# Substitutions in a minibinder against a glycerophosphodiester phosphodiesterase

The target is glycerophosphodiester phosphodiesterase from Streptomyces scabiei.

Target sequence: MRTVTAVAHRGAPYLHRENTLDSLRAGLGLGADAVEFDVRTTRDGVPVLLHDSTLDRLWKVERPLSALSAAELSGLTAGGVPTLADALLATGDSRVMVDLPGAVNRRAVRRVLDVVREHEAEERVYYSADPPTLLAVRAATSWLLYTTEAAEKVKQEDMSG

Starting binder sequence: MLILAPNGDEFPAERQDDGDATYIVVPDDDDDDDDDEVFVIIDLINGRSVDVTLNPDGSVEVR

Predicted complex (target, then binder):
């Protein structure tokens, strides 16, 4: 017997602007088991929720996200574009599918994984991407777990003396 | 398109177009586990509640 998990694509985009916290909450409220959202990274490395490489379609700002800092993005969109951190908090314990559109460099992948770990969400996050990007996620996930485990052992030894 | 689960499993995403732009993700797992999971990625339109059924023949219905 197979279990079916219904995943709300970008939340509930016909009720609220796609990839916003209201959209994600509405998707869960309509009965979806999980939500999917798209993540890109600002110029200064902050993962935020956006499918397109530019802010034109959704926010009427004809600028590429990669040219904006998080502060500039917030100013131009009145704080309407959530960070990944905001989305992880807003979705509680629900499973989430993080889509990484386009080509994603290793630094951006690491920033996404750092946020997921900082929010202790590793066990409820699924990643979706084209195969080359997903390979980068897998490689970075393995490296991050090794590095974090080593750092935690050093801190425990320091504290326990 | 591939999906990476928290446990490290990867599986393909197949598109099924039944009017809701649904992606159907079916793990191809031959270990005879009855707990196989199917993800259905749905564009929620018209503000309806989501009610998803997996039929015995493997097809997916969204109501």

All structures and binding effects described here are predicted by computation, and none has been measured in a laboratory.

## 1. Variant D30→A

Does the starting binder need the charge at its loop position 30?

Result: Predicted affinity is about the same. Neither aspartate nor alanine makes a lasting contact with the target, so the charge appears dispensable. The starting sequence remains the working design.

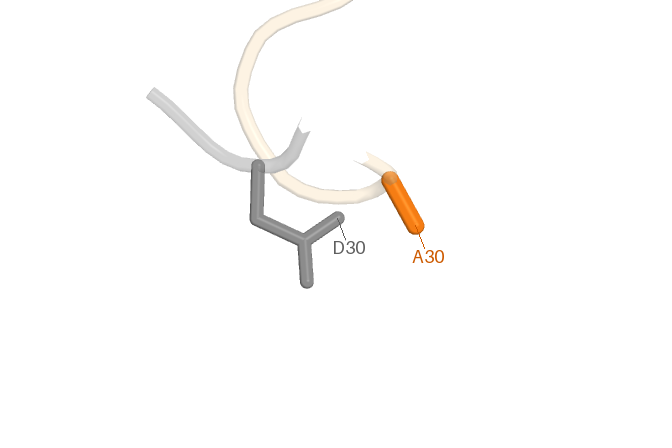
D30→A with the old binder laid onto the new pose, the old side chain gray and the new orange; target residues, elsewhere blue, are too distant to draw. Dashes in these pictures mark polar contacts in a single prediction; the text follows the consensus of the predictions, so the two can differ.

## 2. Variant I3→V + E10→L + R15→P + I45→K

How does the binder fare with two strand and two loop substitutions?

Result: This is a predicted gain, and the variant becomes the working design. Binder L10 gives up glutamate's salt bridge to target R138 but still lies against that residue and adds target L134, plausibly a good nonpolar match.

Binder V3 keeps target M97 and Y126, while contact with target S128 passes to binder M1. Binder K45 rests on target Y14 as isoleucine did, and position 15 stays off the interface. No single substitution can take the credit.

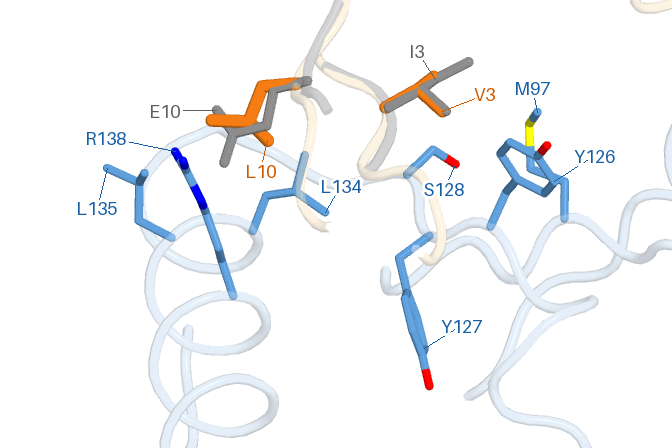
I3→V and E10→L, with target residues including M97, Y126, S128, L134 and R138.

## 3. Variant L2→F + R48→N

What follows from an aromatic ring in the binder's first strand and one less loop charge?

Result: Predicted affinity hardly moves, and the working design stays. Binder L2 has a backbone hydrogen bond to target A129 and nestles against P131 and L134, whereas F2 only grazes that region. Either residue at 48 just brushes target L30. A new contact between binder F39 and target R95 may offset the looser fit.

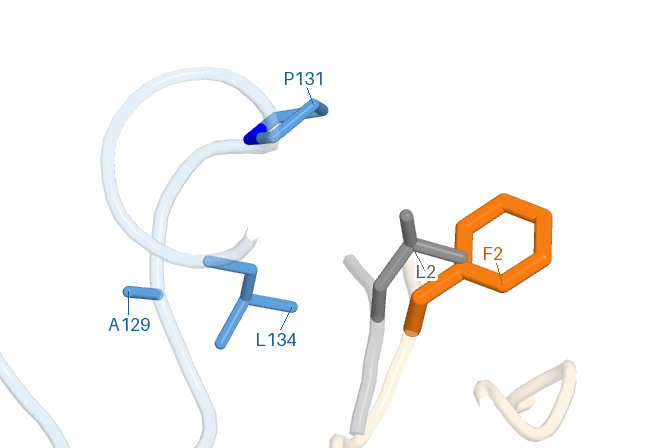
L2→F beside target A129, P131 and L134.

## 4. Variant P6→F + L44→N

What happens when one binder loop takes a bulkier residue and another a polar one?

Result: A large predicted loss rules the variant out. In the working design, P6 sits against target E123, V125 and Y126, and L44 against target A8, A12 and L30. The variant cannot be placed reliably, so its contacts are unknown. Losing proline's rigidity could be costly, as could putting an amide in a nonpolar patch.

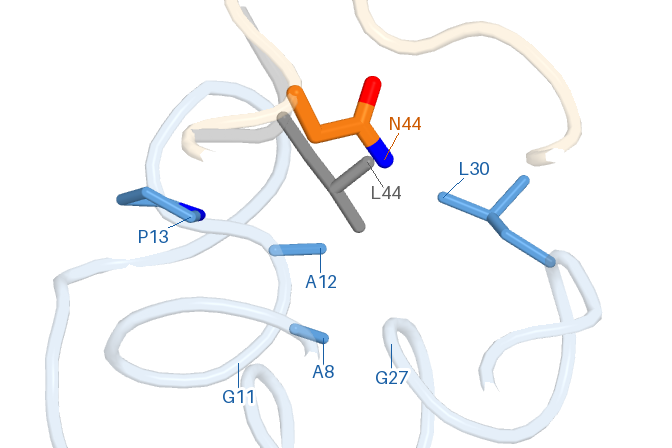
L44→N, with target residues including A8, A12 and L30.

## 5. Variant V3→E + E37→I + V40→I + K45→L

How does the interface respond when the binder's charged and nonpolar side chains are redistributed?

Result: Predicted affinity is far lower, and the variant is dropped. No dependable pose emerges, leaving only the old contacts as clues. Binder E3 would bring charge to target M97 and Y126, while I37 cannot keep glutamate's hydrogen bond to target T5 or salt bridge to R95. Replacing binder V40, whose backbone pairs with target T5 and V7, or K45, beside target Y14, may also contribute.

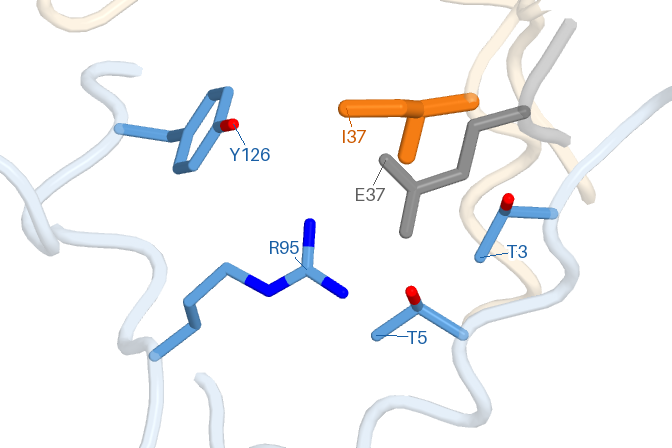
E37→I with target T3, T5, R95 and Y126.

## 6. Variant G8→Q + D35→L

What is the effect of giving binder position 8 a side chain and putting leucine in the acidic loop?

Result: The pair brings a predicted loss and is set aside. Binder Q8 keeps glycine's backbone hydrogen bond to target R138, adds hydrogen bonds to T141 and S142, and meets L145. Binder position 35 skims target M1 before and after. These contacts do not explain the loss.

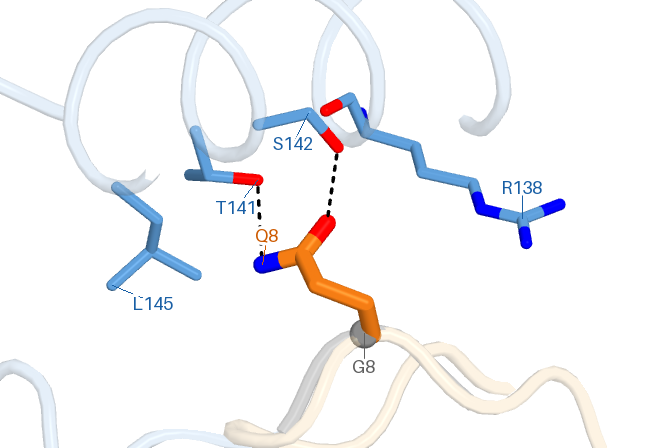
G8→Q with target R138, T141, S142 and L145.

## 7. Variant G8→Q + R48→G

How does the same glutamine fare alongside a glycine at binder position 48?

Result: Predicted affinity is lower, so the working design stands. This time Q8 loses the hydrogen bond to target R138 and only brushes R138 and T141. Binder position 48 remains marginal to target L30, and binder I24 replaces V3 against target M97. G8→Q is common to both losses, though neither variant isolates it.

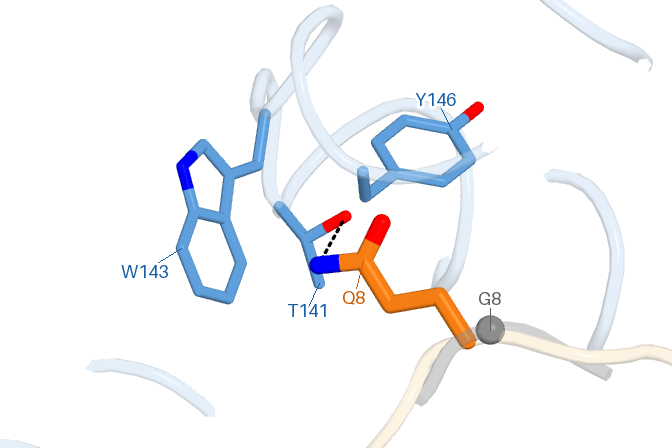
G8→Q with target T141, W143 and Y146.

## 8. Variant E37→D + D43→E + K45→L + V50→L

What comes of resizing two binder acids and introducing two leucines?

Result: The outcome is a predicted loss, and nothing carries forward. The new pose is too uncertain to interpret. A shorter acid at 37 might not reach target T5 and R95, and leucine might fit poorly where binder V50 meets target L30 and G31. Binder D43, only lightly touching target H9, and K45, against target Y14, change too, so the cause remains open.

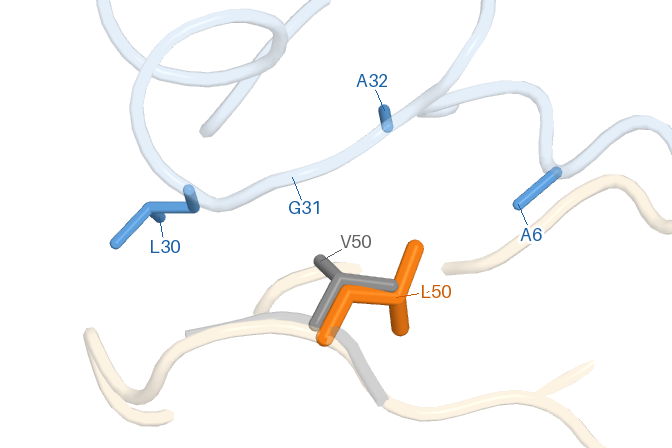
V50→L with target A6, L30, G31 and A32.

## 9. Variant D43→N

Does it matter whether binder position 43 is an acid or an amide?

Result: Predicted affinity is essentially unchanged, and D43 is retained. Asparagine turns a glancing contact with target H9 into a hydrogen bond, and binder F39 reaches target R95. An exposed hydrogen bond may add little because it replaces bonds to water.

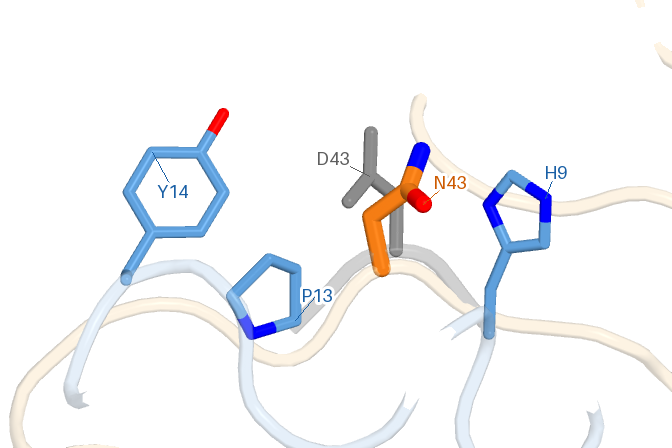
D43→N with target H9, P13 and Y14.

## 10. Variant G8→A

What does a single methyl group do at binder position 8?

Result: Predicted affinity falls, so glycine stays. The pose shifts, and binder A8 loses the hydrogen bond to target R138, lying loosely near target R10 and H51. Binder L2 leaves target A129 and P131 for Y127, and other new contacts apparently fail to compensate. Since the glutamine variants also lose, this position may need a backbone shape that glycine adopts most easily.

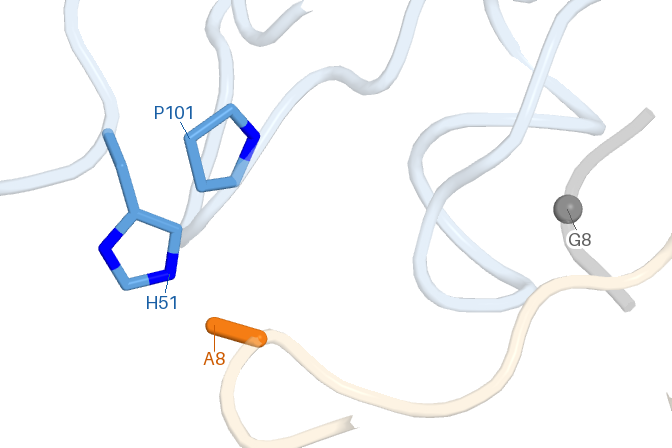
G8→A with target H51 and P101, the old binder laid onto the new pose.

## 11. Variant N46→P + V52→P

How do two loop prolines affect the binder?

Result: Predicted affinity is higher, and both enter the working design. Binder P46 settles against target Y14, where asparagine had no stable contact, and binder L44 joins it. Binder P52 keeps valine's contact with target V4 and adds A6, although binder V50 loses its backbone hydrogen bond to target L30. The rings may supply nonpolar surface and stiffen the loops, but their contributions cannot be separated.

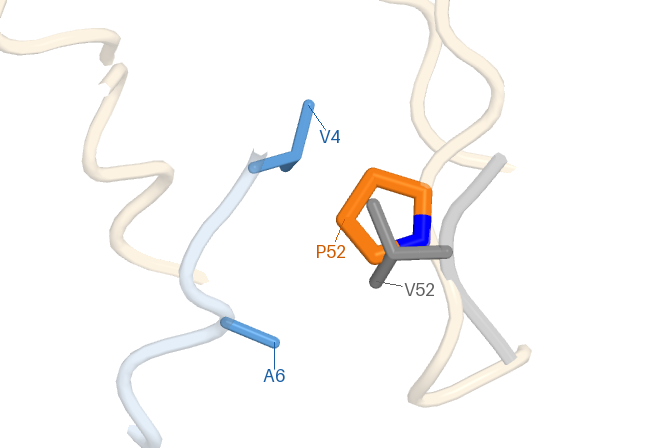
V52→P with target V4 and A6.

## 12. Variant L2→Q + D34→E

What changes with a polar residue at binder position 2 and a longer acid at 34?

Result: There is no clear predicted change, and neither is adopted. Binder Q2 preserves the backbone bond to target A129 and the contact with P131, but lets go of L134. Binder E34 forms a backbone hydrogen bond with target M1, which aspartate only grazed. These effects may be small or may cancel.

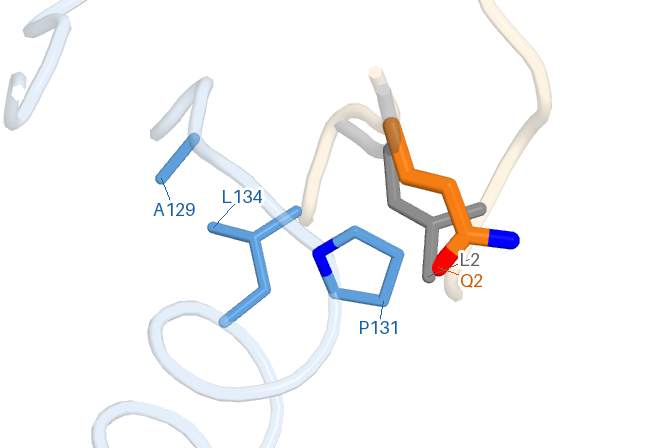
L2→Q with target A129, P131 and L134.

## 13. Variant N7→D + F39→L

How does the binder respond to an added loop charge and a smaller strand residue?

Result: A predicted gain makes this the working design. Binder L39 keeps phenylalanine's contacts with target T5, V7 and Y126 but not R95, and binder D36 stops leaning on target R2. Position 7 has no persistent target partner in either form. The contacts offer no clear explanation, and either substitution could be responsible.

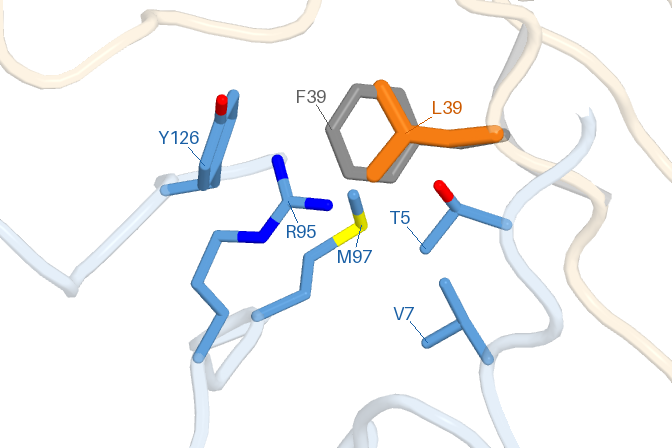
F39→L with target T5, V7, R95, M97 and Y126.

## 14. Variant D51→R

What does reversing the charge at binder position 51 do?

Result: Predicted affinity rises, and R51 joins the working design. Aspartate had no regular partner, whereas arginine forms a salt bridge with target D33 and a hydrogen bond to the backbone of target G31. Its reach and positive charge probably suit this acidic spot. Binder V50, G58 and V60 also gain contacts with target A32, R2 and V4, respectively, while binder L39 loses target V7.

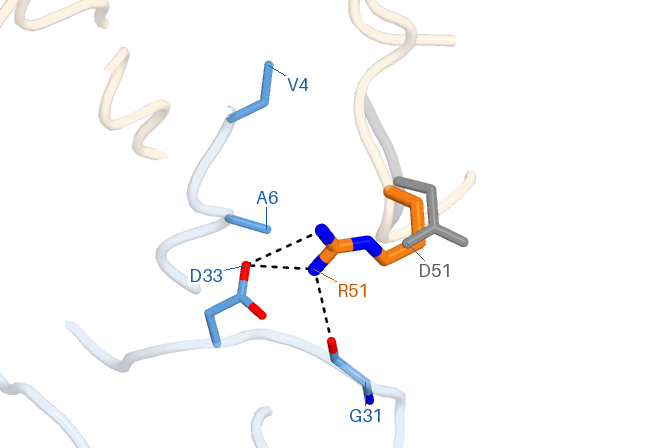
D51→R with target V4, A6, G31 and D33.

## 15. Variant A21→D + D30→A

Does moving an acid from a binder loop to a strand make a difference?

Result: The move gives a predicted loss and is not kept. Neither position engages the target steadily before or after, yet binder D34 and D35 lose hydrogen bonds to target R2 and M1. Because D30→A alone is neutral in the starting design, A21→D is the likelier cause. Aspartate is a poor strand former and may disturb the binder's fold.

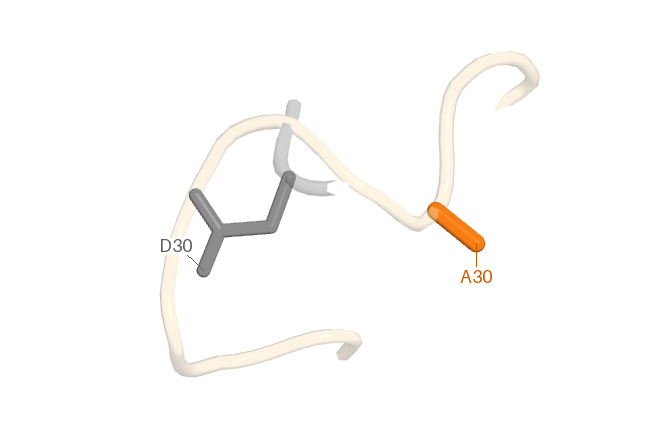
D30→A, the old binder laid onto the new pose, with no target residue near enough to draw.

## 16. Variant L2→I + V38→F

What is the effect of reshaping two nonpolar side chains on the binder's strands?

Result: Predicted affinity is lower, leaving the working design in place. Binder I2 rests on target L134, which leucine by now only brushes. Binder F38 keeps valine's backbone bonds to target T3 and T5 and its contact with R2, and adds V4. However, target R2 loses its salt bridge with binder D36 and its hydrogen bond with binder G58, which may outweigh the extra packing.

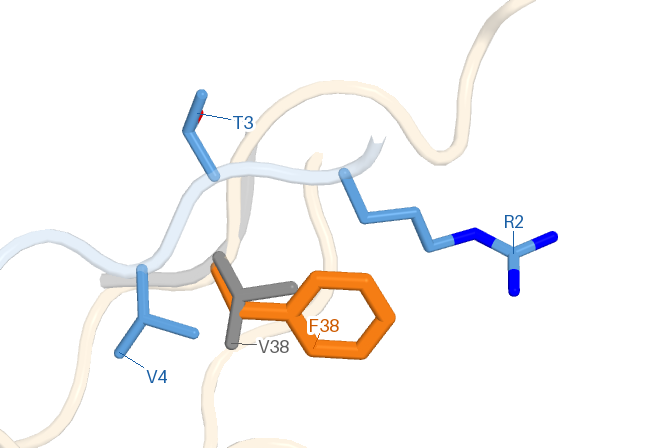
V38→F with target R2, T3 and V4.

## 17. Variant L4→V + V40→Q

How does the binder fare with a shorter side chain at 4 and a polar one at 40?

Result: The predicted loss is large, and the variant is discarded. No trustworthy pose remains. In the working design, both positions pair with target backbone: L4 with target Y127, and V40 with target T5 and V7. Valine may fall short of target L134, V137 and R138, which leucine reaches, while glutamine may unsettle the other pairing.

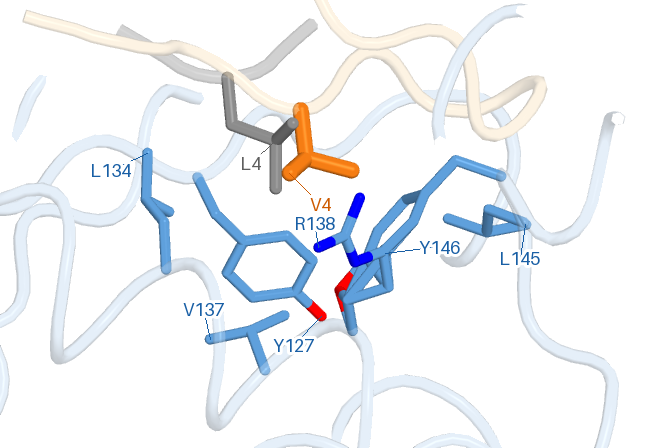
L4→V, with target residues including Y127, L134, V137 and R138.

## 18. Variant D35→P

What does a proline do in the binder's acidic loop?

Result: It produces a predicted loss, so D35 stays. Aspartate hydrogen-bonds to the backbone of target M1, whereas proline holds no lasting contact. Neighboring binder D34 also loses its backbone bonds to target M1 and R2, suggesting that proline bends the loop away from the target's N-terminus.

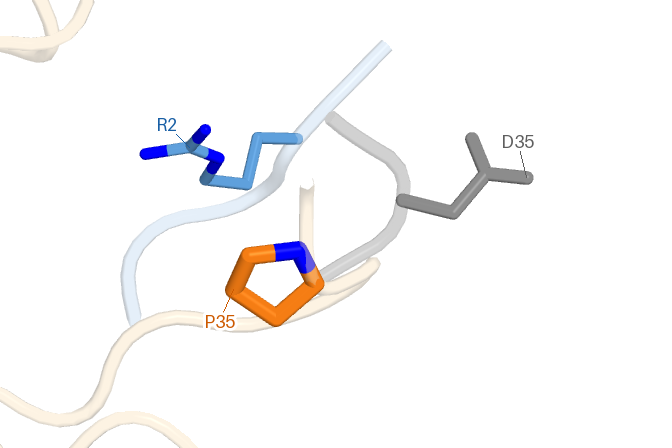
D35→P near target R2, the old binder laid onto the new pose.

## What this target wants from a binder

The best design is variant 14, with far higher predicted affinity than the start. It carries I3→V + N7→D + E10→L + R15→P + F39→L + I45→K + N46→P + D51→R + V52→P.

Final sequence: MLVLAPDGDLFPAEPQDDGDATYIVVPDDDDDDDDDEVLVIIDLKPGRSVRPTLNPDGSVEVR

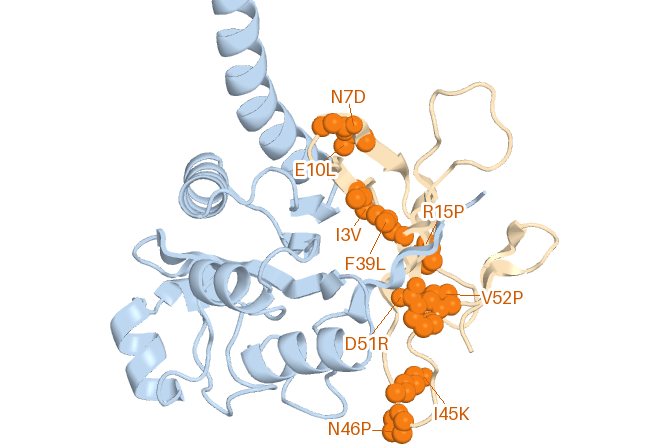
The final complex, target pale blue and binder pale orange, with side chains that differ from the start as orange spheres.

The predictions favor a binder that pairs its backbone with two target strands. Binder V38, V40 and I42 run along target T3 to H9, and binder L4 pairs with target Y127.

Around these strands, they favor nonpolar side chains of moderate size. Binder V3, P6, L39 and I41 cover the surface around target M97 and Y126, while binder L4 and L10 meet the target helix at L134 and R138. Binder L44 and P46 lie against target Y14, and binder P52 against target V4 and A6. Much of this evidence comes from combined substitutions.

Complementary charges complete the modelled interface. Binder R51 opposite target D33 is the only predicted gain traced to one substitution, and binder D36 and E37 face target R2 and R95.

The predictions argue against replacing binder G8 or putting proline at 35. Less directly, they disfavor acids at 3 and 21, polar residues at 40 and 44, aromatic bulk at 6 and 38, and a shorter side chain at 4. Added contacts alone do not ensure higher predicted affinity.